The target was a DUF4440 domain-containing protein from Streptomycetaceae.

Target sequence: MRDDGDGGVGAMAEASAVDTHDGREVVGADLAFFDALVRADGDALDRLLAADFVLVDVMAGSVIPKADLVPLIASRRLEFEAIGADGEEPTVRFFDTTAIVIGRTRMSGRFEGEAFTSRSRYTHVFVTDPAGHAGGWTLVNAQGTRLE

Starting nanobody, numbered sequentially along the chain: QVQLQESGGGLVQAGGSLRLSCAASGNTSIIFVFGWYRQAPGKERELVASIAVAGITNYADSVKGRFTISRDNAKNTVYLQMNSLKPEDTAVYYCAADSEWIIRRDLDPPEDYAYWGQGTQVTVSS

All structures and binding changes described here were computed, and none was checked by experiment.

The first candidate carried S29D/F32V in CDR1, where neither original residue made a lasting contact with the target. The pair was predicted to strengthen binding and became the parent sequence. Neither new side chain engaged the target, so the contacts did not explain the gain.

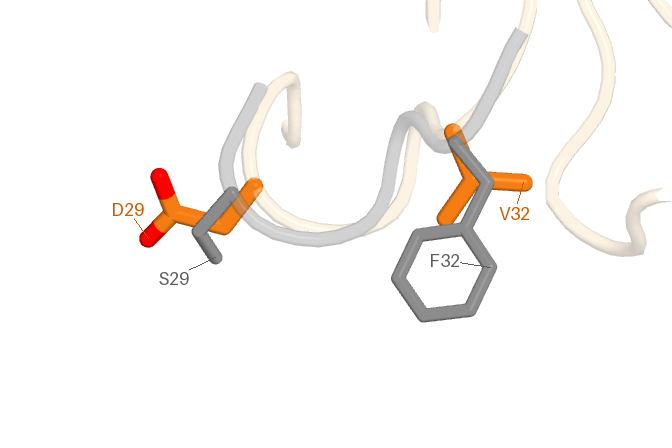
S29D/F32V, with old side chains in gray and new ones in orange; target residues, blue in these close-ups, are too distant to appear here. Throughout, dashed lines are the polar contacts of just the one model drawn; the text counts only contacts that most of the models share.

I56T/I102L altered CDR2 residue I56, which lay against target L31 and D35, and CDR3 residue I102, which rested on target G84. Predicted binding weakened sharply, and the parent was kept. The candidate could not be placed reliably on the target. The smaller, polar threonine may have covered L31 poorly, although the two mutations could not be separated.

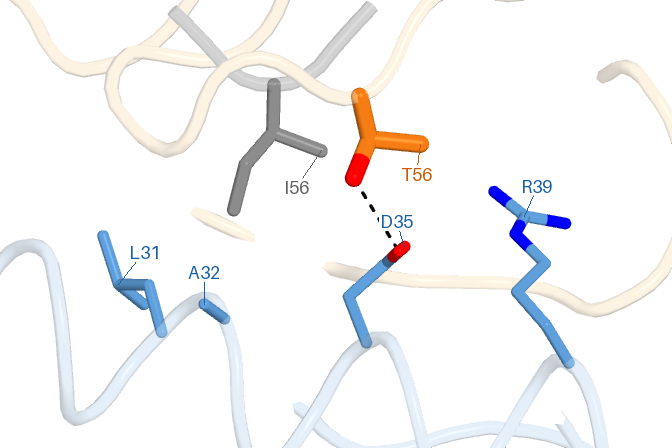
I56T beside target L31, A32, D35 and R39.

D98Q/E100G removed two acidic side chains from CDR3. D98 had no persistent contact, while E100 hydrogen-bonded to the backbone of target G87. This candidate was predicted to strengthen binding and replaced the parent. The hydrogen bond disappeared and neither new residue held a contact, but binder I102 gained packing against target A82. Less negative charge near an acidic target, or a more flexible loop, may have helped.

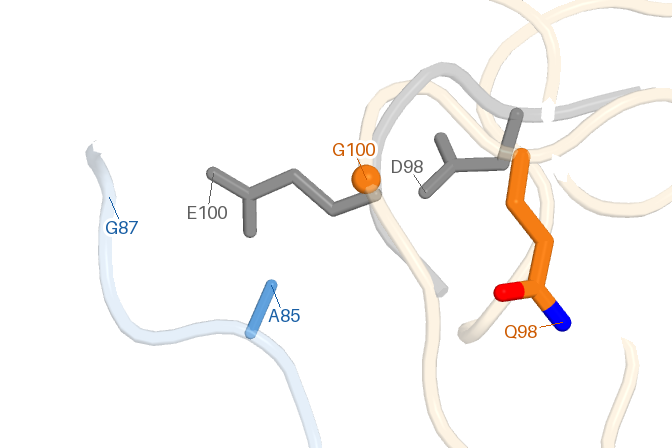
D98Q/E100G near target A85 and G87.

I102M/I103P changed the middle of CDR3. I102 had touched target A82 and G84, while I103 had packed against F34, D35 and V38 and formed a backbone hydrogen bond with target I83. Binding was predicted to weaken greatly, and the candidate was dropped. No dependable pose emerged. Proline lacks an amide hydrogen and restricts the backbone, so it plausibly disrupted the pairing with the target strand, though methionine may have contributed.

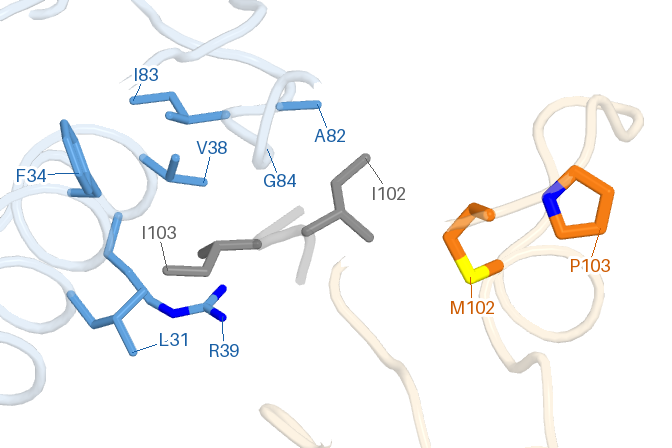
I102M/I103P laid onto the parent's pose, with target F34, V38, A82, I83 and G84.

In N58R/I102E, the mutations fell on CDR2 residue N58, which grazed target R39, and again on I102, beside target A82 and G84. The model predicted weaker binding, so the parent stood. R58 formed a salt bridge with target D35 but also pressed against the positively charged R39. E102 traded its packing for a salt bridge with target R106. The new ion pairs apparently did not offset the repulsion or the lost packing.

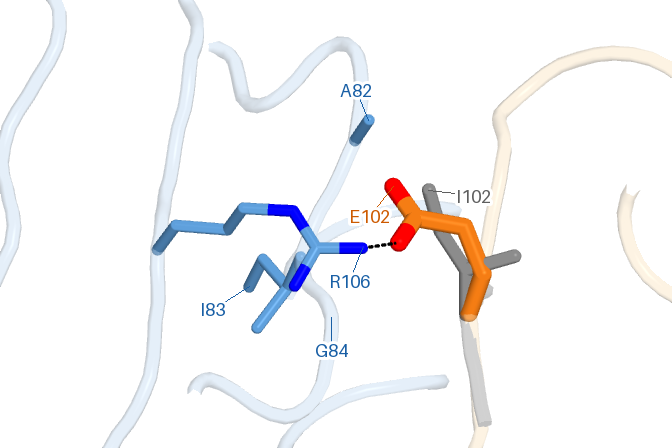
I102E among target A82, I83, G84 and R106.

W101S replaced a CDR3 tryptophan that contacted target L31, F34, I83, G84, A85 and T105 and hydrogen-bonded to A85 through the backbone. This single mutation was predicted to weaken binding severely and was rejected. Serine kept the backbone bond but none of the packing. The binder shifted, bringing its D29, V32 and V53 onto the target helix and pulling A54 and I56 away. The large ring therefore appeared to supply nonpolar contact that the backbone bond could not replace.

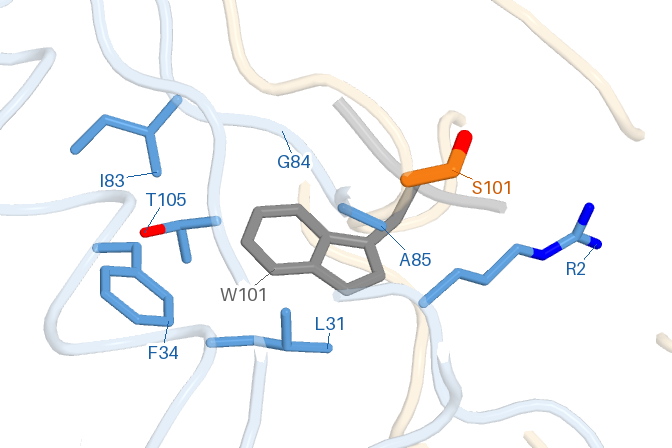
W101S with target L31, F34, I83, G84, A85 and T105.

D112N neutralized a CDR3 residue with no stable target contact. It was predicted to strengthen binding and was carried forward. N112 also stayed clear of the target, but the pose changed. Binder D29 met target R24, and I30 and V32 settled on target L31, while A54 left G28 and I56 left L31 and A32. The effect was presumably indirect, through charge or loop conformation.

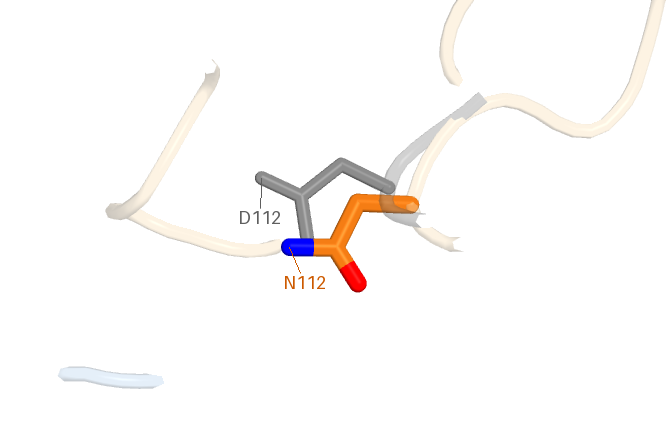
D112N, with the old binder laid onto the new pose and no target residue near enough to draw.

A52D/I56T lay in CDR2, where A52 made marginal contact with target D35 and R39, and I56 now rested on target D41. A large weakening of binding was predicted, and the parent was retained. The model found no trustworthy arrangement of the complex. I56T had now appeared in two such candidates, which cast suspicion on it without isolating its effect.

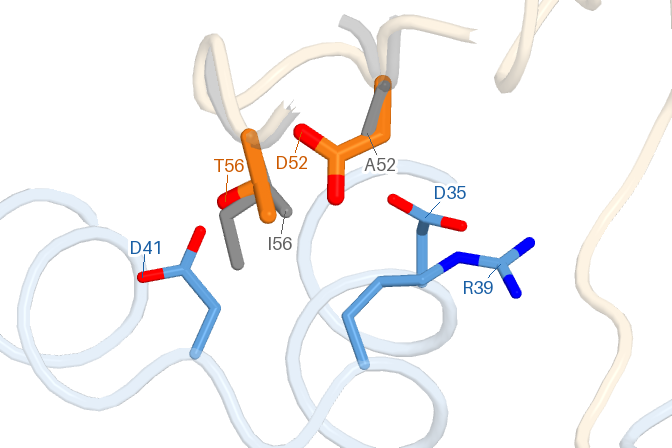
A52D/I56T laid onto the parent's pose, near target D35, R39 and D41.

I30Q/V32I changed the CDR1 residues covering target L31, with V32 also touching D35. The pair was predicted to weaken binding markedly and was discarded. Q30 moved to target E89, and I32 kept only the L31 contact. The pose shifted, restoring binder W101 to target F34 and I83 but separating D29 from target R24 and I56 from D41. A polar residue at 30 or a bulkier one at 32 probably fitted less well around the leucine.

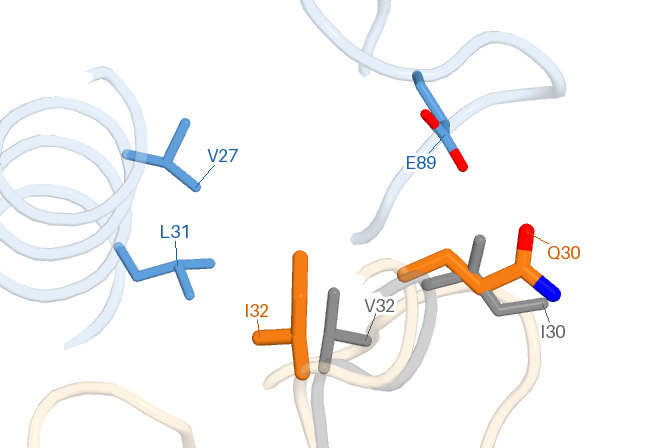
I30Q/V32I, with the old binder laid onto the new pose, beside target V27, L31 and E89.

A54S/W101D combined a mutation at A54, whose backbone hydrogen-bonded to target R47, with one at W101, which in this parent contacted target V27, L31, A85, E89 and P90. Predicted binding was much weaker, and neither mutation was kept. S54 hydrogen-bonded to target D41, and binder V53 reached D35, but I30 lost target L31. Like serine before it, D101 retained only the backbone bond to A85, suggesting that loss of the ring was again the main cost.

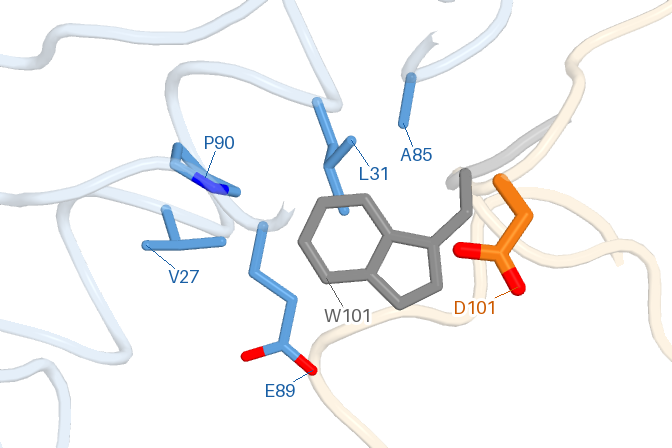
W101D with target V27, L31, A85, E89 and P90.

I103E/R105N altered two closely engaged CDR3 residues. I103 lay on target F34, D35 and V38. R105 formed salt bridges with target E79 and E81, made backbone hydrogen bonds to R39 and E81, and touched V38, although it sat near the like-charged R76. The candidate was predicted to weaken binding substantially and was set aside. Its placement was uncertain. Putting an acid on a largely nonpolar patch and removing the partner of the glutamates could each have been responsible.

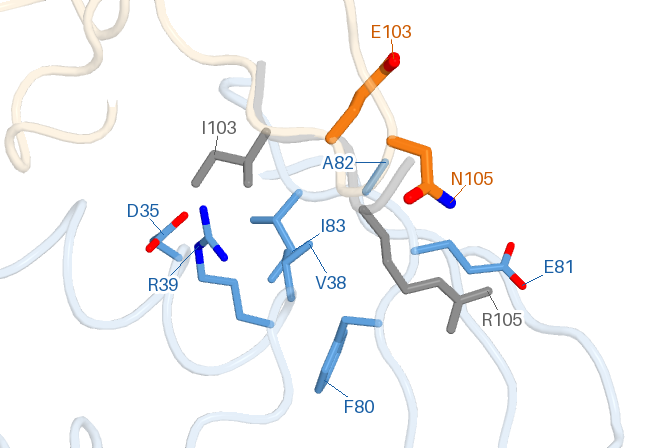
I103E/R105N near target D35, V38, R39, E81 and I83.

I56S/I103V shortened both the isoleucine on target D41 and the one on target F34, D35 and V38. Here the prediction was for far weaker binding, leaving the parent unchanged. No reliable complex was obtained. Valine keeps the branched, nonpolar character of isoleucine, so either position 103 needed the extra reach or position 56 tolerated a small polar residue poorly.

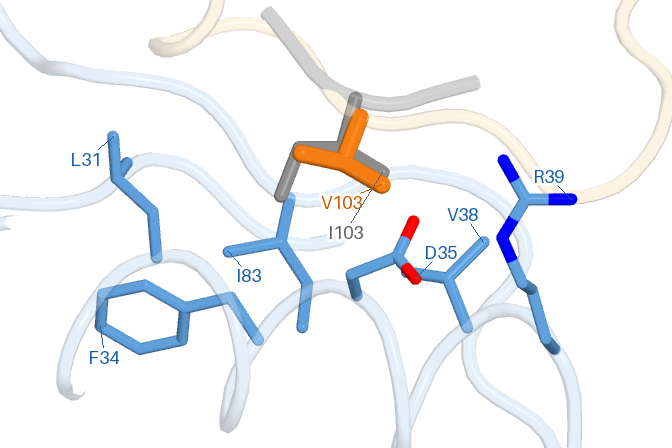
I103V beside target L31, F34, D35, V38, R39 and I83.

N27Y introduced an aromatic ring at a CDR1 position that only brushed target R24. It was predicted to weaken binding considerably and was not adopted. The tyrosine found no lasting partner, and the binder moved. Its I30 and V32 left target L31, I30 turned to R24, and D29 moved from R24 toward the like-charged E89. N27 may have helped to shape the loop despite its slight contact.

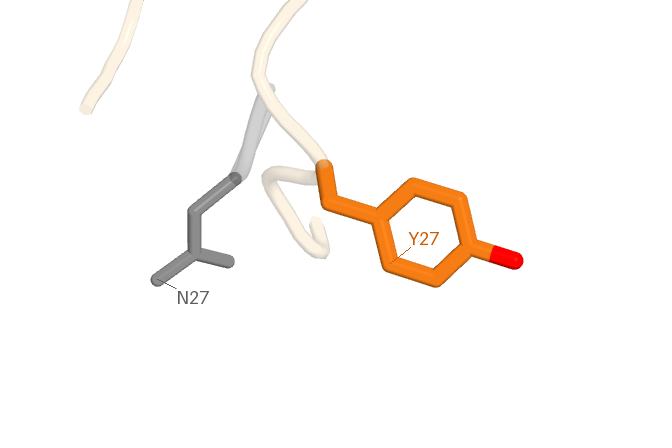
N27Y, with the old binder laid onto the new pose and no target residue within drawing range.

G100D/I103F enlarged G100, which lightly touched target L31, and I103, on target F34, D35 and V38. Computed binding weakened steeply, and the parent remained. The candidate lacked a well-defined pose. Phenylalanine may have been too large for the site, or aspartate poorly suited to a position beside the leucine.

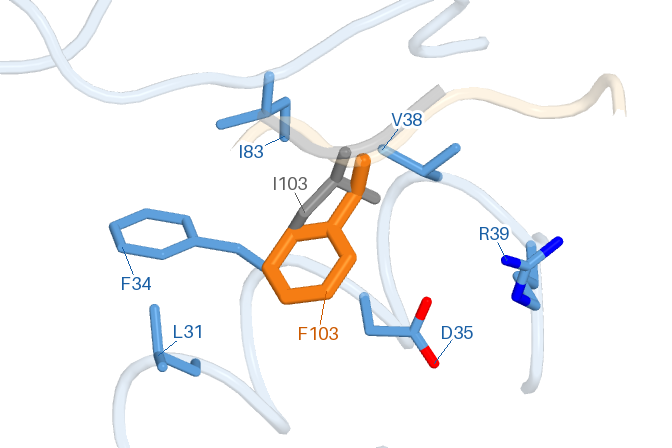
I103F with target L31, F34, D35, V38, R39 and I83.

V53I lengthened a CDR2 residue that had no consistent target contact. Binding was predicted to remain about the same, and the mutation was not carried forward. I53 reached target A32 and D35, and binder D29 gained a salt bridge with target R24. These added contacts brought no clear benefit.

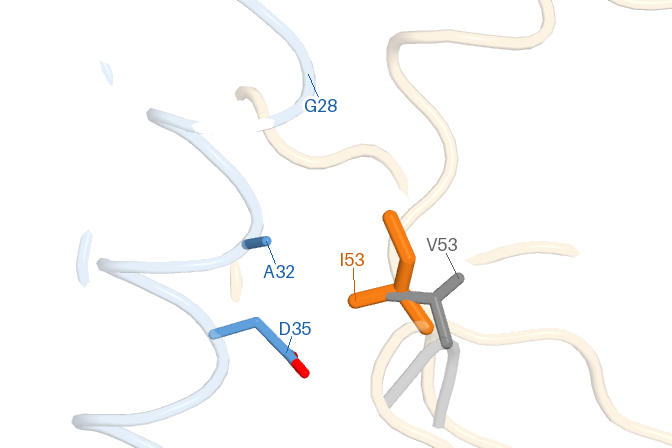
V53I near target G28, A32 and D35.

V33T/Q98D changed CDR1 residue V33, at the fringe of target D35 and R39, and restored aspartate in place of Q98, which by now hydrogen-bonded to target R39. The pair was predicted to weaken binding heavily and was rejected. No credible pose was found. Aspartate might have been expected to suit an arginine, but its shorter reach, the nearby acidic D35 or the added polarity at 33 may have counted against the candidate.

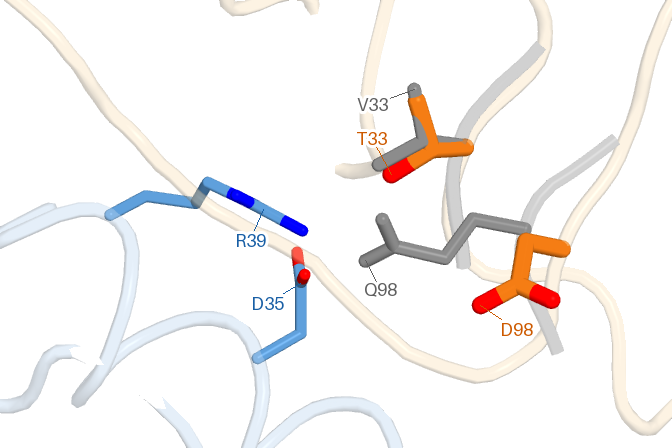
V33T/Q98D laid onto the parent's pose, with target D35 and R39.

A52D/I102E placed acids at A52, which skimmed target D35 and R39, and at I102, now only loosely touching target I83 and G84. This combination was predicted to strengthen binding and became the parent. D52 sat near the like-charged target D35 and D41, and E102 made only faint contacts. Binder V53 gained packing on D35, while A54 lost its bond to target R47. These changes did not account for the gain. Both mutations had appeared in weaker candidates, suggesting that their effects depended on the accompanying mutation or the pose.

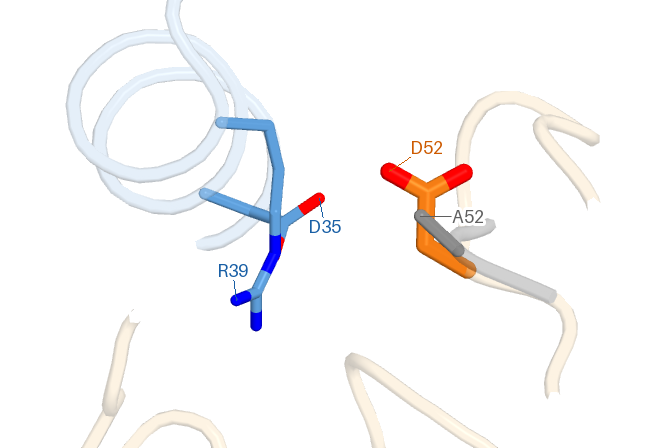
A52D beside target D35 and R39.

This last candidate was the best overall. It carried S29D/F32V/A52D/D98Q/E100G/I102E/D112N, had a confidently modelled interface and was predicted to bind far more strongly than the starting nanobody.

Final sequence: QVQLQESGGGLVQAGGSLRLSCAASGNTDIIVVFGWYRQAPGKERELVASIDVAGITNYADSVKGRFTISRDNAKNTVYLQMNSLKPEDTAVYYCAAQSGWEIRRDLDPPENYAYWGQGTQVTVSS

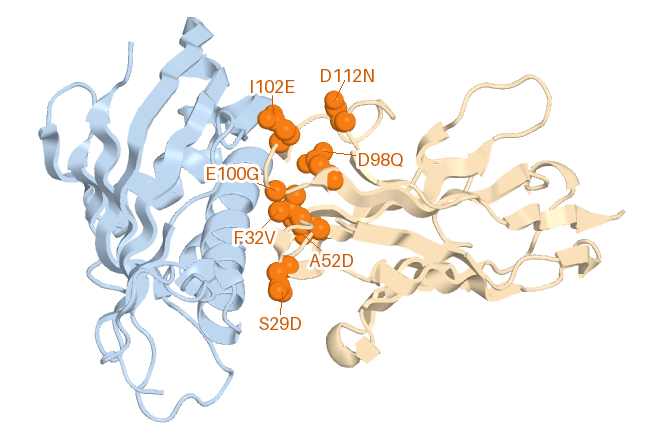
The final complex, with the target in pale blue, the binder in pale orange and side chains that differ from the start as orange spheres.

For this target, the predictions favored a CDR3 that paired its backbone with target E81, I83 and A85 through binder positions 105, 103 and 101. The clearest requirement was a large nonpolar side chain at 101, where tryptophan covered target V27, L31, A85 and P90. The best design also kept isoleucine at 103 on target F34 and V38, and arginine at 105 against target E79 and E81, although these positions were only tested in paired mutations. Around this core, the favored pose placed aliphatic I30 and V32 on target L31, acidic D29 at target R24 and neutral, polar Q98 at target R39.

The predictions argued against small or charged residues at 101 and tyrosine at 27. With less certainty, they disfavored replacing I103, putting small polar residues at 56 and setting an arginine at 58 beside target R39. Added contacts or salt bridges did not guarantee better predicted binding, and the gains came from positions with little direct contact while W101, I103 and R105 were left intact.